Scientist: Our target is a DUF2155 domain-containing protein from Rhodobacterales, and the binder is a 72-residue minibinder.

Target sequence: MRLRAALCAALLAVPAAAQEQVSHGTGAILRALDKVTGKVTDLDLPTNARMTFGRIEIVMTDCRFPEGNPSGDAYAFLEITEVGQEAPVFSGWMIASSPALSAMDHARYDVWVLRCTTI

Starting binder: SEFREALKRAIDALTAYYRELLDRLMDVADRLEAVPPGSSAARKLKRRQRRILRELEETRATLKVMEEIAQQ

The predicted pose of the binder on its target:
């Protein structure tokens, strides 16, 4: 019984790099576009904060980035709601390196993740 | 495979172009603020803005297809 406990302790010392593959930001930089006006704005959005751009409201609840490469890629969970509507027009992950894959499909507005931020 | 590697390189290049188009759009928006509304310069900038927006939509549509193929 004591020998099994020692083996478990040795396995817990196996590399932290395998356990620490992503880090979480305290916010994200998003880029928002109004296709009607041509307005482009970068939004500095803290995690769980709400921002309005034109007729949409944006909440980002998590921004993940590869540890050791904070400017390389970003994964942000966004919930975007049009004013006056209950259902979101987008709810899911956006990936900075794949701006088209999980893009918001909206006739007027576009939103992209540029990077996670940390304080 | 050679095909999937070539597809990935094409996606990366087109993504870089898409991001460049976004930067150009910001530059046009900034320049529009610096010229009188209704001027000849403003009309030229608005035409450039419309071209950039069209190219963004076309590039996004192409990327979406390529990325969907890459997931298969």
């Amino acid at each position: 019984m004591r020998l099994r406990a020692a083996l478990c302790a040795a396995l817990l010392a196996v590399p932290a790099a395998a356990q620490e593959q992503v880090s979480h930001g305290t916010g994200a930089i998003l880029r928002a576009l109004d296709k009607v006006t041509g307005k482009v704005t970068d939004l500095d959005l803290p995690t769980n904060a709400r921002m309005t751009f034109g007729r949409i409201e944006i909440v980002m609840t998590d921004c993940r980035f590869p540890e050791g490469n904070p400017s390389g890629d970003a994964y942000a969970f966004l919930e975007i709601t049009e004013v006056g509507q209950e259902a979101p027009v987008f709810s899911g992950w956006m990936i900075a390196s794949s701006p088209a894959l999980s893009a918001m499909d909206h006739a007027r507005y576009d939103v992209w993740v540029l990077r996670c931020t940390t304080i | 495979s050679e095909f999937r590697e070539a597809l990935k390189r094409a996606i990366d290049a087109l993504t870089a172009y898409y991001r460049e188009l976004l930067d150009r759009l910001m530059d046009v928006a900034d320049r529009l603020e610096a010229v009188p509304p209704g001027s000849s310069a403003a009309r030229k900038l608005k035409r450039r803005q419309r071209r950039i927006l069209r190219e963004l939509e076309e590039t996004r549509a192409t990327l979406k297809v390529m990325e969907e193929i890459a997931q298969q």

What does the site look like?

Colleague: The target's strands present hydrophobic Leu33, Val40 and Trp112 alongside charged Arg31 and Asp110. Its loops add Lys35 and a stretch around Pro99, Ala100 and Leu101. Two binder helices lie against this surface. Every structure and binding outcome we discuss is computed, not measured.

Scientist: Tell me what aspartate in place of Arg60, with methionine in place of Leu63, does to affinity.

Colleague: Lowers it sharply, by prediction. Both original residues, on helix 2, rest against the target's Ala100, and Arg60 forms a salt bridge with its Asp110. The variant has no reliable placement. Repulsion from Asp110 is plausible, but the mutations aren't separated. The starting binder remains the parent sequence.

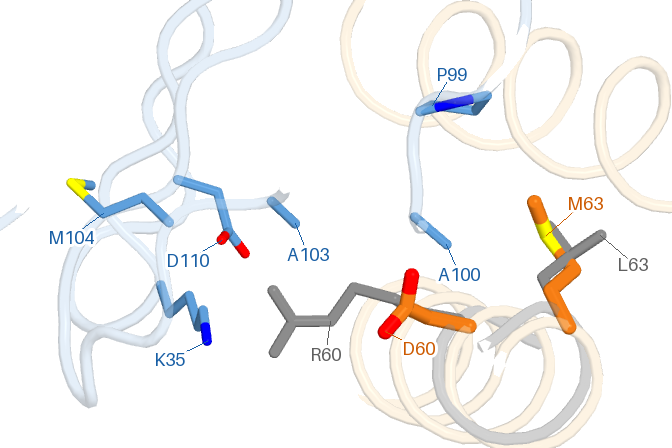
Aspartate in place of Arg60 and methionine in place of Leu63, overlaid on the earlier pose near target Ala100 and Asp110, with old side chains gray, new ones orange and target residues blue. These views use one predicted model apiece and draw its polar contacts as dashes; a bond that most other predictions lack is treated as absent in the text.

Scientist: Will alanine in place of Leu22 let the binder engage the target more strongly?

Colleague: No, less strongly, the predictions say. Leu22, on helix 1, lies against the target's Trp112. Alanine only grazes that ring, Arg31 and Val40, so its methyl group probably leaves the space underfilled.

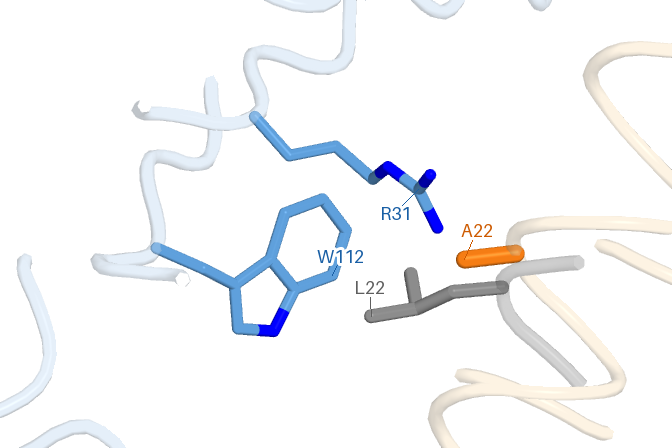
Alanine in place of Leu22, near target Arg31 and Trp112.

Scientist: True or false: isoleucine in place of Met26, with glutamine in place of Glu67, would cost some binding.

Colleague: True, predicted binding is lost. Met26 covers the target's Arg31 and Val40, while Glu67 touches its Leu101 and hydrogen-bonds to that residue's backbone. The variant's position is too uncertain for contacts to explain the loss.

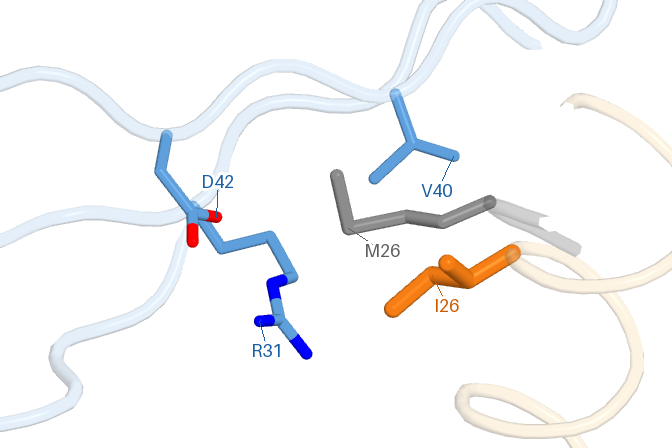
Isoleucine in place of Met26, near target Arg31 and Val40.

Scientist: Would arginine in place of Thr15, with aspartate in place of Glu57, be a gain or a loss?

Colleague: A large predicted gain. On helix 1, Thr15 sat against the target's Pro99; arginine instead hydrogen-bonds to Ser98 and the backbone of Ser97. On helix 2, Glu57 paired with the target's Lys35 but lay near its negative Asp110, whereas the shorter aspartate keeps no steady contact. New hydrogen bonds or eased repulsion could be responsible. Both mutations enter the parent sequence.

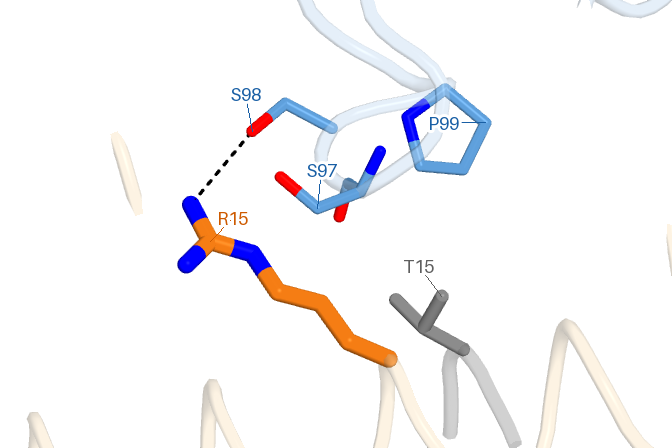
Arginine in place of Thr15, near target Ser97, Ser98 and Pro99.

Scientist: What's the likely effect of tyrosine in place of Leu22, asparagine in place of Ala29 and lysine in place of Arg60?

Colleague: Likely a gain in binding. Leu22 met the target's Arg31 and Trp112; the broader tyrosine also reaches Leu33 and Val40. Asn29 trades alanine's contact with target Val40 for a hydrogen bond to the Gly38 backbone. Lys60 loses arginine's contacts with target Pro99 and Ala103 but keeps Ala100 and the Asp110 salt bridge. All three are carried forward, though this trial cannot divide the credit.

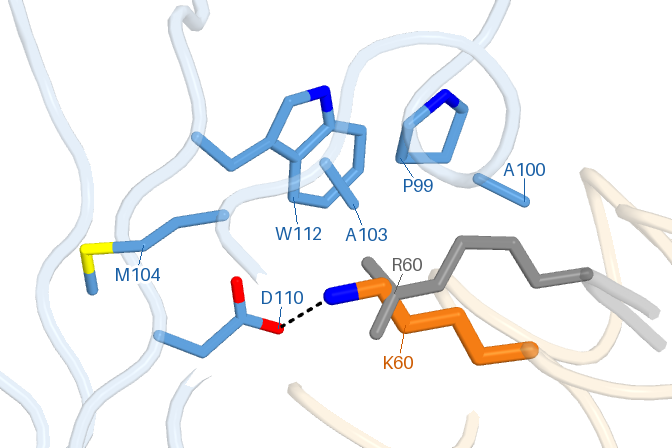
Lysine in place of Arg60, near target Ala100 and Asp110.

Scientist: Tell me what happens to affinity with glutamate in place of Arg15, isoleucine in place of Tyr18 and glutamine in place of Glu67.

Colleague: It is predicted to fall steeply. Glu15 loses the hydrogen bonds to the target's serines. Tyr18 nestled against target Pro99 and Trp112, but isoleucine merely brushes the tryptophan. Gln67 retains target Leu101 and loses Ser98. The hold on this loop seems to loosen in several places at once.

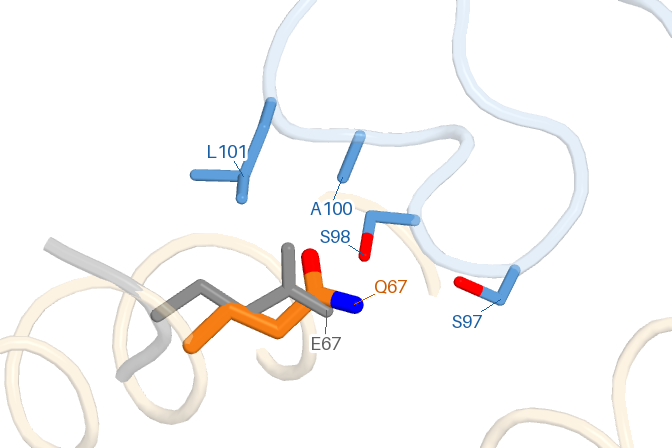
Glutamine in place of Glu67, near target Ser98 and Leu101.

Scientist: Will phenylalanine in place of Met26, aspartate in place of Lys60 and tryptophan in place of Glu67 make the binder engage more strongly?

Colleague: No, far less strongly, as modelled. The original residues touched the target's Val40, Ala100, Ser98 and Leu101, and the variant finds no dependable binding position. Replacing the salt bridge to target Asp110 with a like charge may hurt, as may the bulky rings.

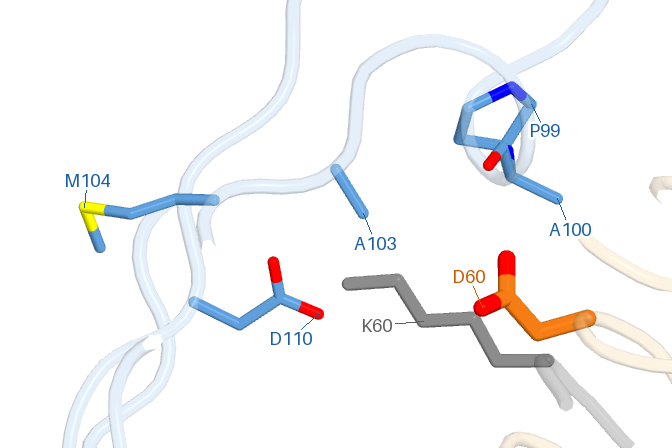
Aspartate in place of Lys60, near target Ala100 and Asp110.

Scientist: True or false: aspartate in place of Leu56, with glutamate in place of Asp57, would cost some binding.

Colleague: True, and the computed loss is large. Leu56 only skimmed the target's Leu33, but aspartate there brings negative charge close to its Asp110. Glu57 keeps the salt bridge to target Lys35 that Asp57 makes in this parent sequence, while the binder's Lys60 now sits near that same lysine. Repulsion between like charges is a reasonable explanation.

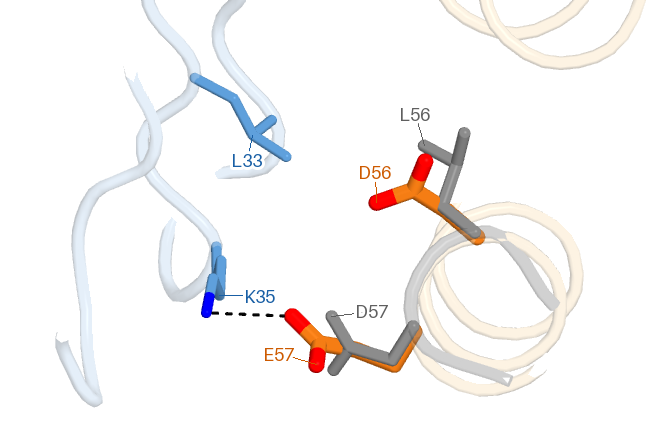
Aspartate in place of Leu56 and glutamate in place of Asp57, near target Leu33 and Lys35.

Scientist: Would tryptophan in place of Lys60 be a gain or a loss?

Colleague: A heavy loss in predicted binding. Lysine lay against the target's Ala100 and paired with Asp110; with tryptophan, the binder cannot be placed with confidence. A neutral ring cannot form that salt bridge and may also be too bulky.

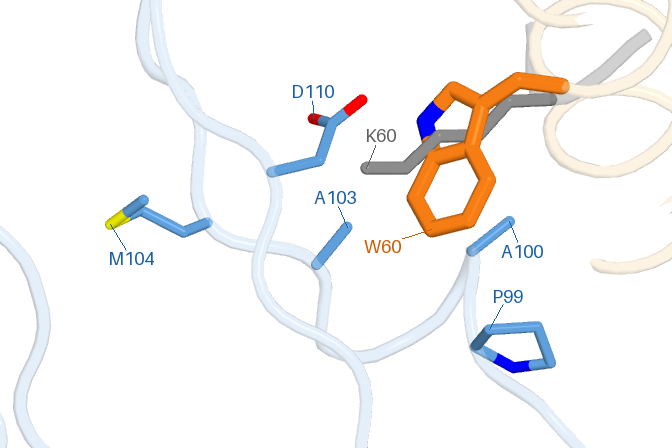
Tryptophan in place of Lys60, near target Ala100 and Asp110.

Scientist: What's the likely effect of arginine in place of Lys46?

Colleague: Likely no real change. Either positive side chain on helix 2 scarcely reaches the target's Thr37. Elsewhere, the binder's Gln71 picks up target Leu101 without evident benefit. The parent sequence keeps lysine.

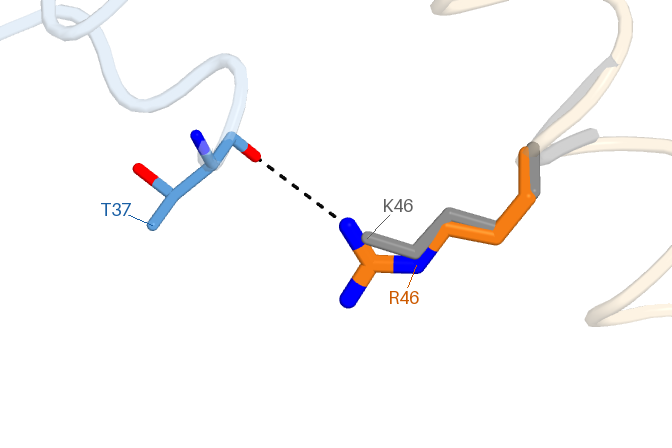
Arginine in place of Lys46, near target Thr37.

Scientist: Tell me what leucine in place of Arg15 does to affinity.

Colleague: Raises it, by prediction. Leucine gives up arginine's hydrogen bonds to the target's Ser97 and Ser98, and settles against Ser97 and Pro99. Covering the nonpolar proline ring may be worth more than hydrogen bonds that compete with water. Leu15 joins the parent sequence.

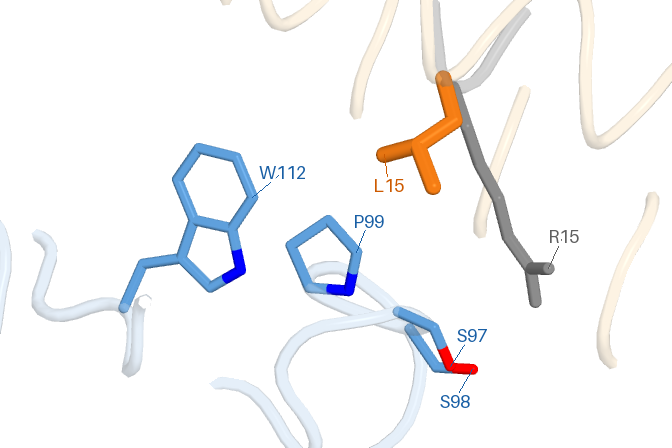
Leucine in place of Arg15, near target Ser97, Ser98 and Pro99.

Scientist: Will leucine in place of Tyr22, with leucine in place of Glu68, let the binder engage more strongly?

Colleague: No, it is expected to engage far less strongly. Leu22 keeps the target's Arg31 and Trp112 but loses Leu33 and Val40, and the binder's Tyr18 comes away from target Pro99. Leu68 fits against target Leu101, which glutamate hardly reached, and polar contacts appear elsewhere. These apparently cannot make up for the ring's coverage, though neither mutation is isolated.

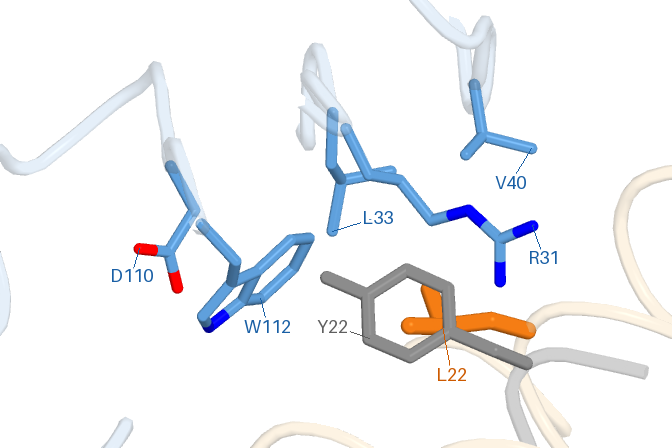
Leucine in place of Tyr22, near target Arg31, Leu33, Val40 and Trp112.

Scientist: True or false: leucine in place of Met26, glutamine in place of Asp57 and glutamate in place of Lys60 would cost some binding.

Colleague: True, much of the predicted binding is lost. Leu26 preserves the contact with target Val40, and Gln57 just grazes target Lys35, where aspartate had no steady partner. Glu60 is the likeliest cause: it still touches the target's Ala100 but now faces Asp110 with a like charge.

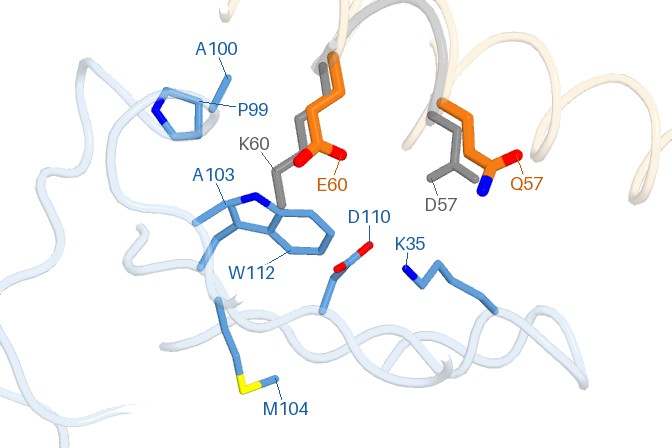
Glutamate in place of Lys60 and glutamine in place of Asp57, near target Lys35, Ala100 and Asp110.

Scientist: Would isoleucine in place of Leu25 be a gain or a loss?

Colleague: Neither one, as computed. Leu25, on helix 1, rests on the target's Val40, while isoleucine only brushes Val40 and Gly38. Looser packing seems tolerable with a similarly hydrophobic side chain. The parent sequence keeps leucine.

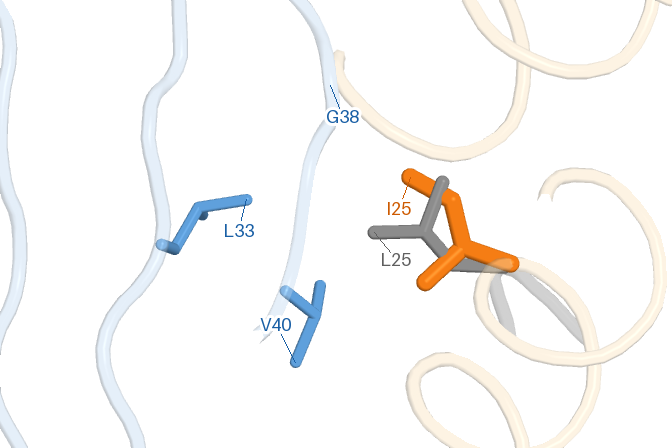
Isoleucine in place of Leu25, near target Gly38 and Val40.

Scientist: What's the likely effect of glutamine in place of Leu25, isoleucine in place of Leu53 and asparagine in place of Lys60?

Colleague: Likely a large loss in binding. The leucines covered the target's Val40, Leu33 and Gly38, and lysine paired with its Asp110. No trustworthy arrangement emerges for the variant, so added polarity, altered branching and the missing charge are all possible causes.

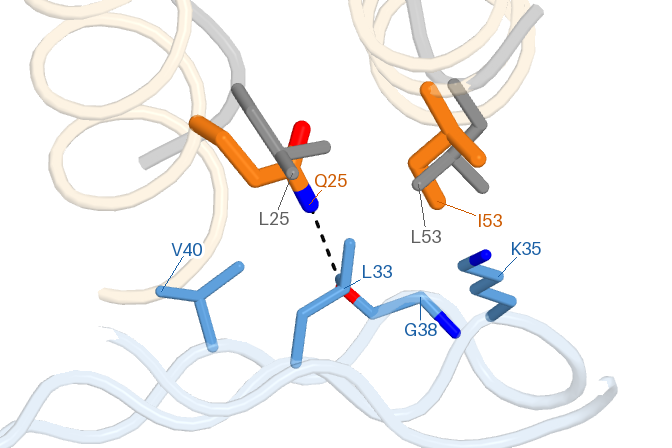
Isoleucine in place of Leu53 and glutamine in place of Leu25, near target Leu33, Gly38 and Val40.

Scientist: Tell me what glutamine in place of Leu15, with isoleucine in place of Tyr22, does to affinity.

Colleague: Lowers it greatly, in the predictions. Gln15 still touches the target's Pro99 and adds a hydrogen bond to the Ser97 backbone. Ile22, however, keeps only target Trp112, losing Arg31, Leu33 and Val40. The binder's Tyr18 also loses target Pro99. This again suggests that the tyrosine's reach matters, although glutamine may contribute.

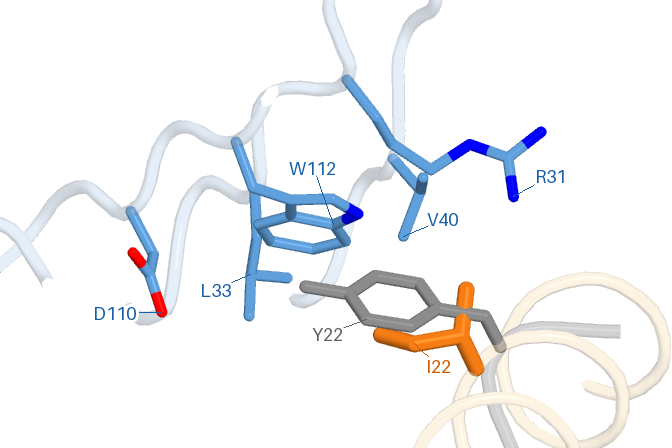
Isoleucine in place of Tyr22, near target Arg31, Leu33, Val40 and Trp112.

Scientist: Will glutamate in place of Lys60, on its own, let the binder engage more strongly?

Colleague: No, far less strongly, as modelled. Contact with the target's Ala100 survives, but the salt bridge to Asp110 becomes an encounter between negative charges. With no other mutation involved, this is good reason to infer that charge matters here.

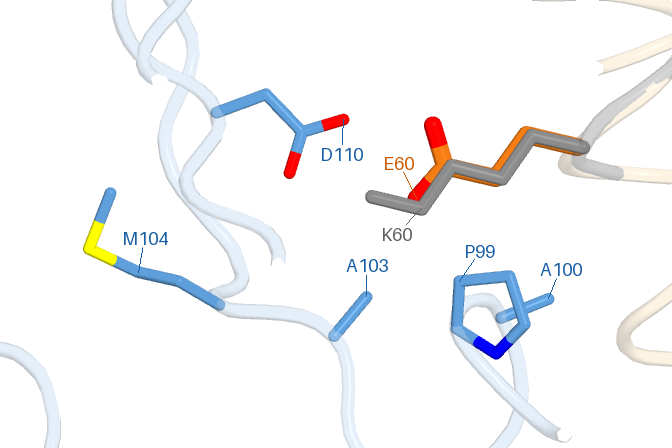
Glutamate in place of Lys60, near target Ala100 and Asp110.

Scientist: True or false: leucine in place of Glu67 would cost some binding.

Colleague: True, binding is predicted to weaken. Both side chains sit against the target's Ser98 and Leu101, so the contacts don't explain why.

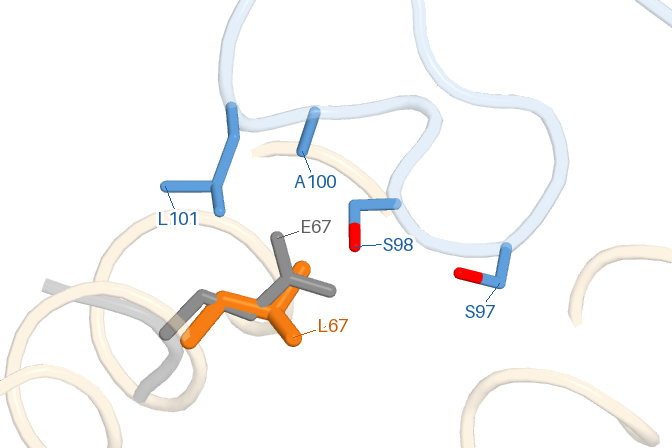
Leucine in place of Glu67, near target Ser98 and Leu101.

Scientist: Which design comes out best overall?

Colleague: The parent sequence carrying Leu15, Tyr22, Asn29, Asp57 and Lys60. It is predicted to bind far better than the start, and its interface is modelled with confidence.

Final binder: SEFREALKRAIDALLAYYRELYDRLMDVNDRLEAVPPGSSAARKLKRRQRRILRELDETKATLKVMEEIAQQ

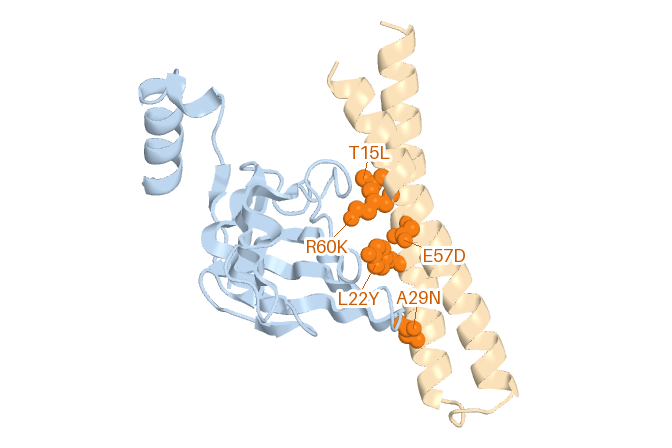
The final complex, with the target pale blue, the binder pale orange and side chains that differ from the start as orange spheres.

Scientist: So what does this target want from a binder?

Colleague: On helix 1, the predictions favor leucine at position 15 against the target's Pro99, and a broad aromatic side chain, tyrosine, at 22 across its Arg31, Leu33, Val40 and Trp112. The binder's Tyr18 spans target Pro99 and Trp112, its hydrophobic Leu25 and Met26 cover target Val40, and its Asn29 hydrogen-bonds to the target backbone, though their individual worth is less certain.

On helix 2, they favor a positive side chain at 60 facing the target's Asp110, and glutamate at 67 beside its Leu101, with the binder's Leu53 covering target Leu33. They argue against smaller side chains at 22, against removing the positive charge at 60, and especially against bringing negative charge near the target's Asp110.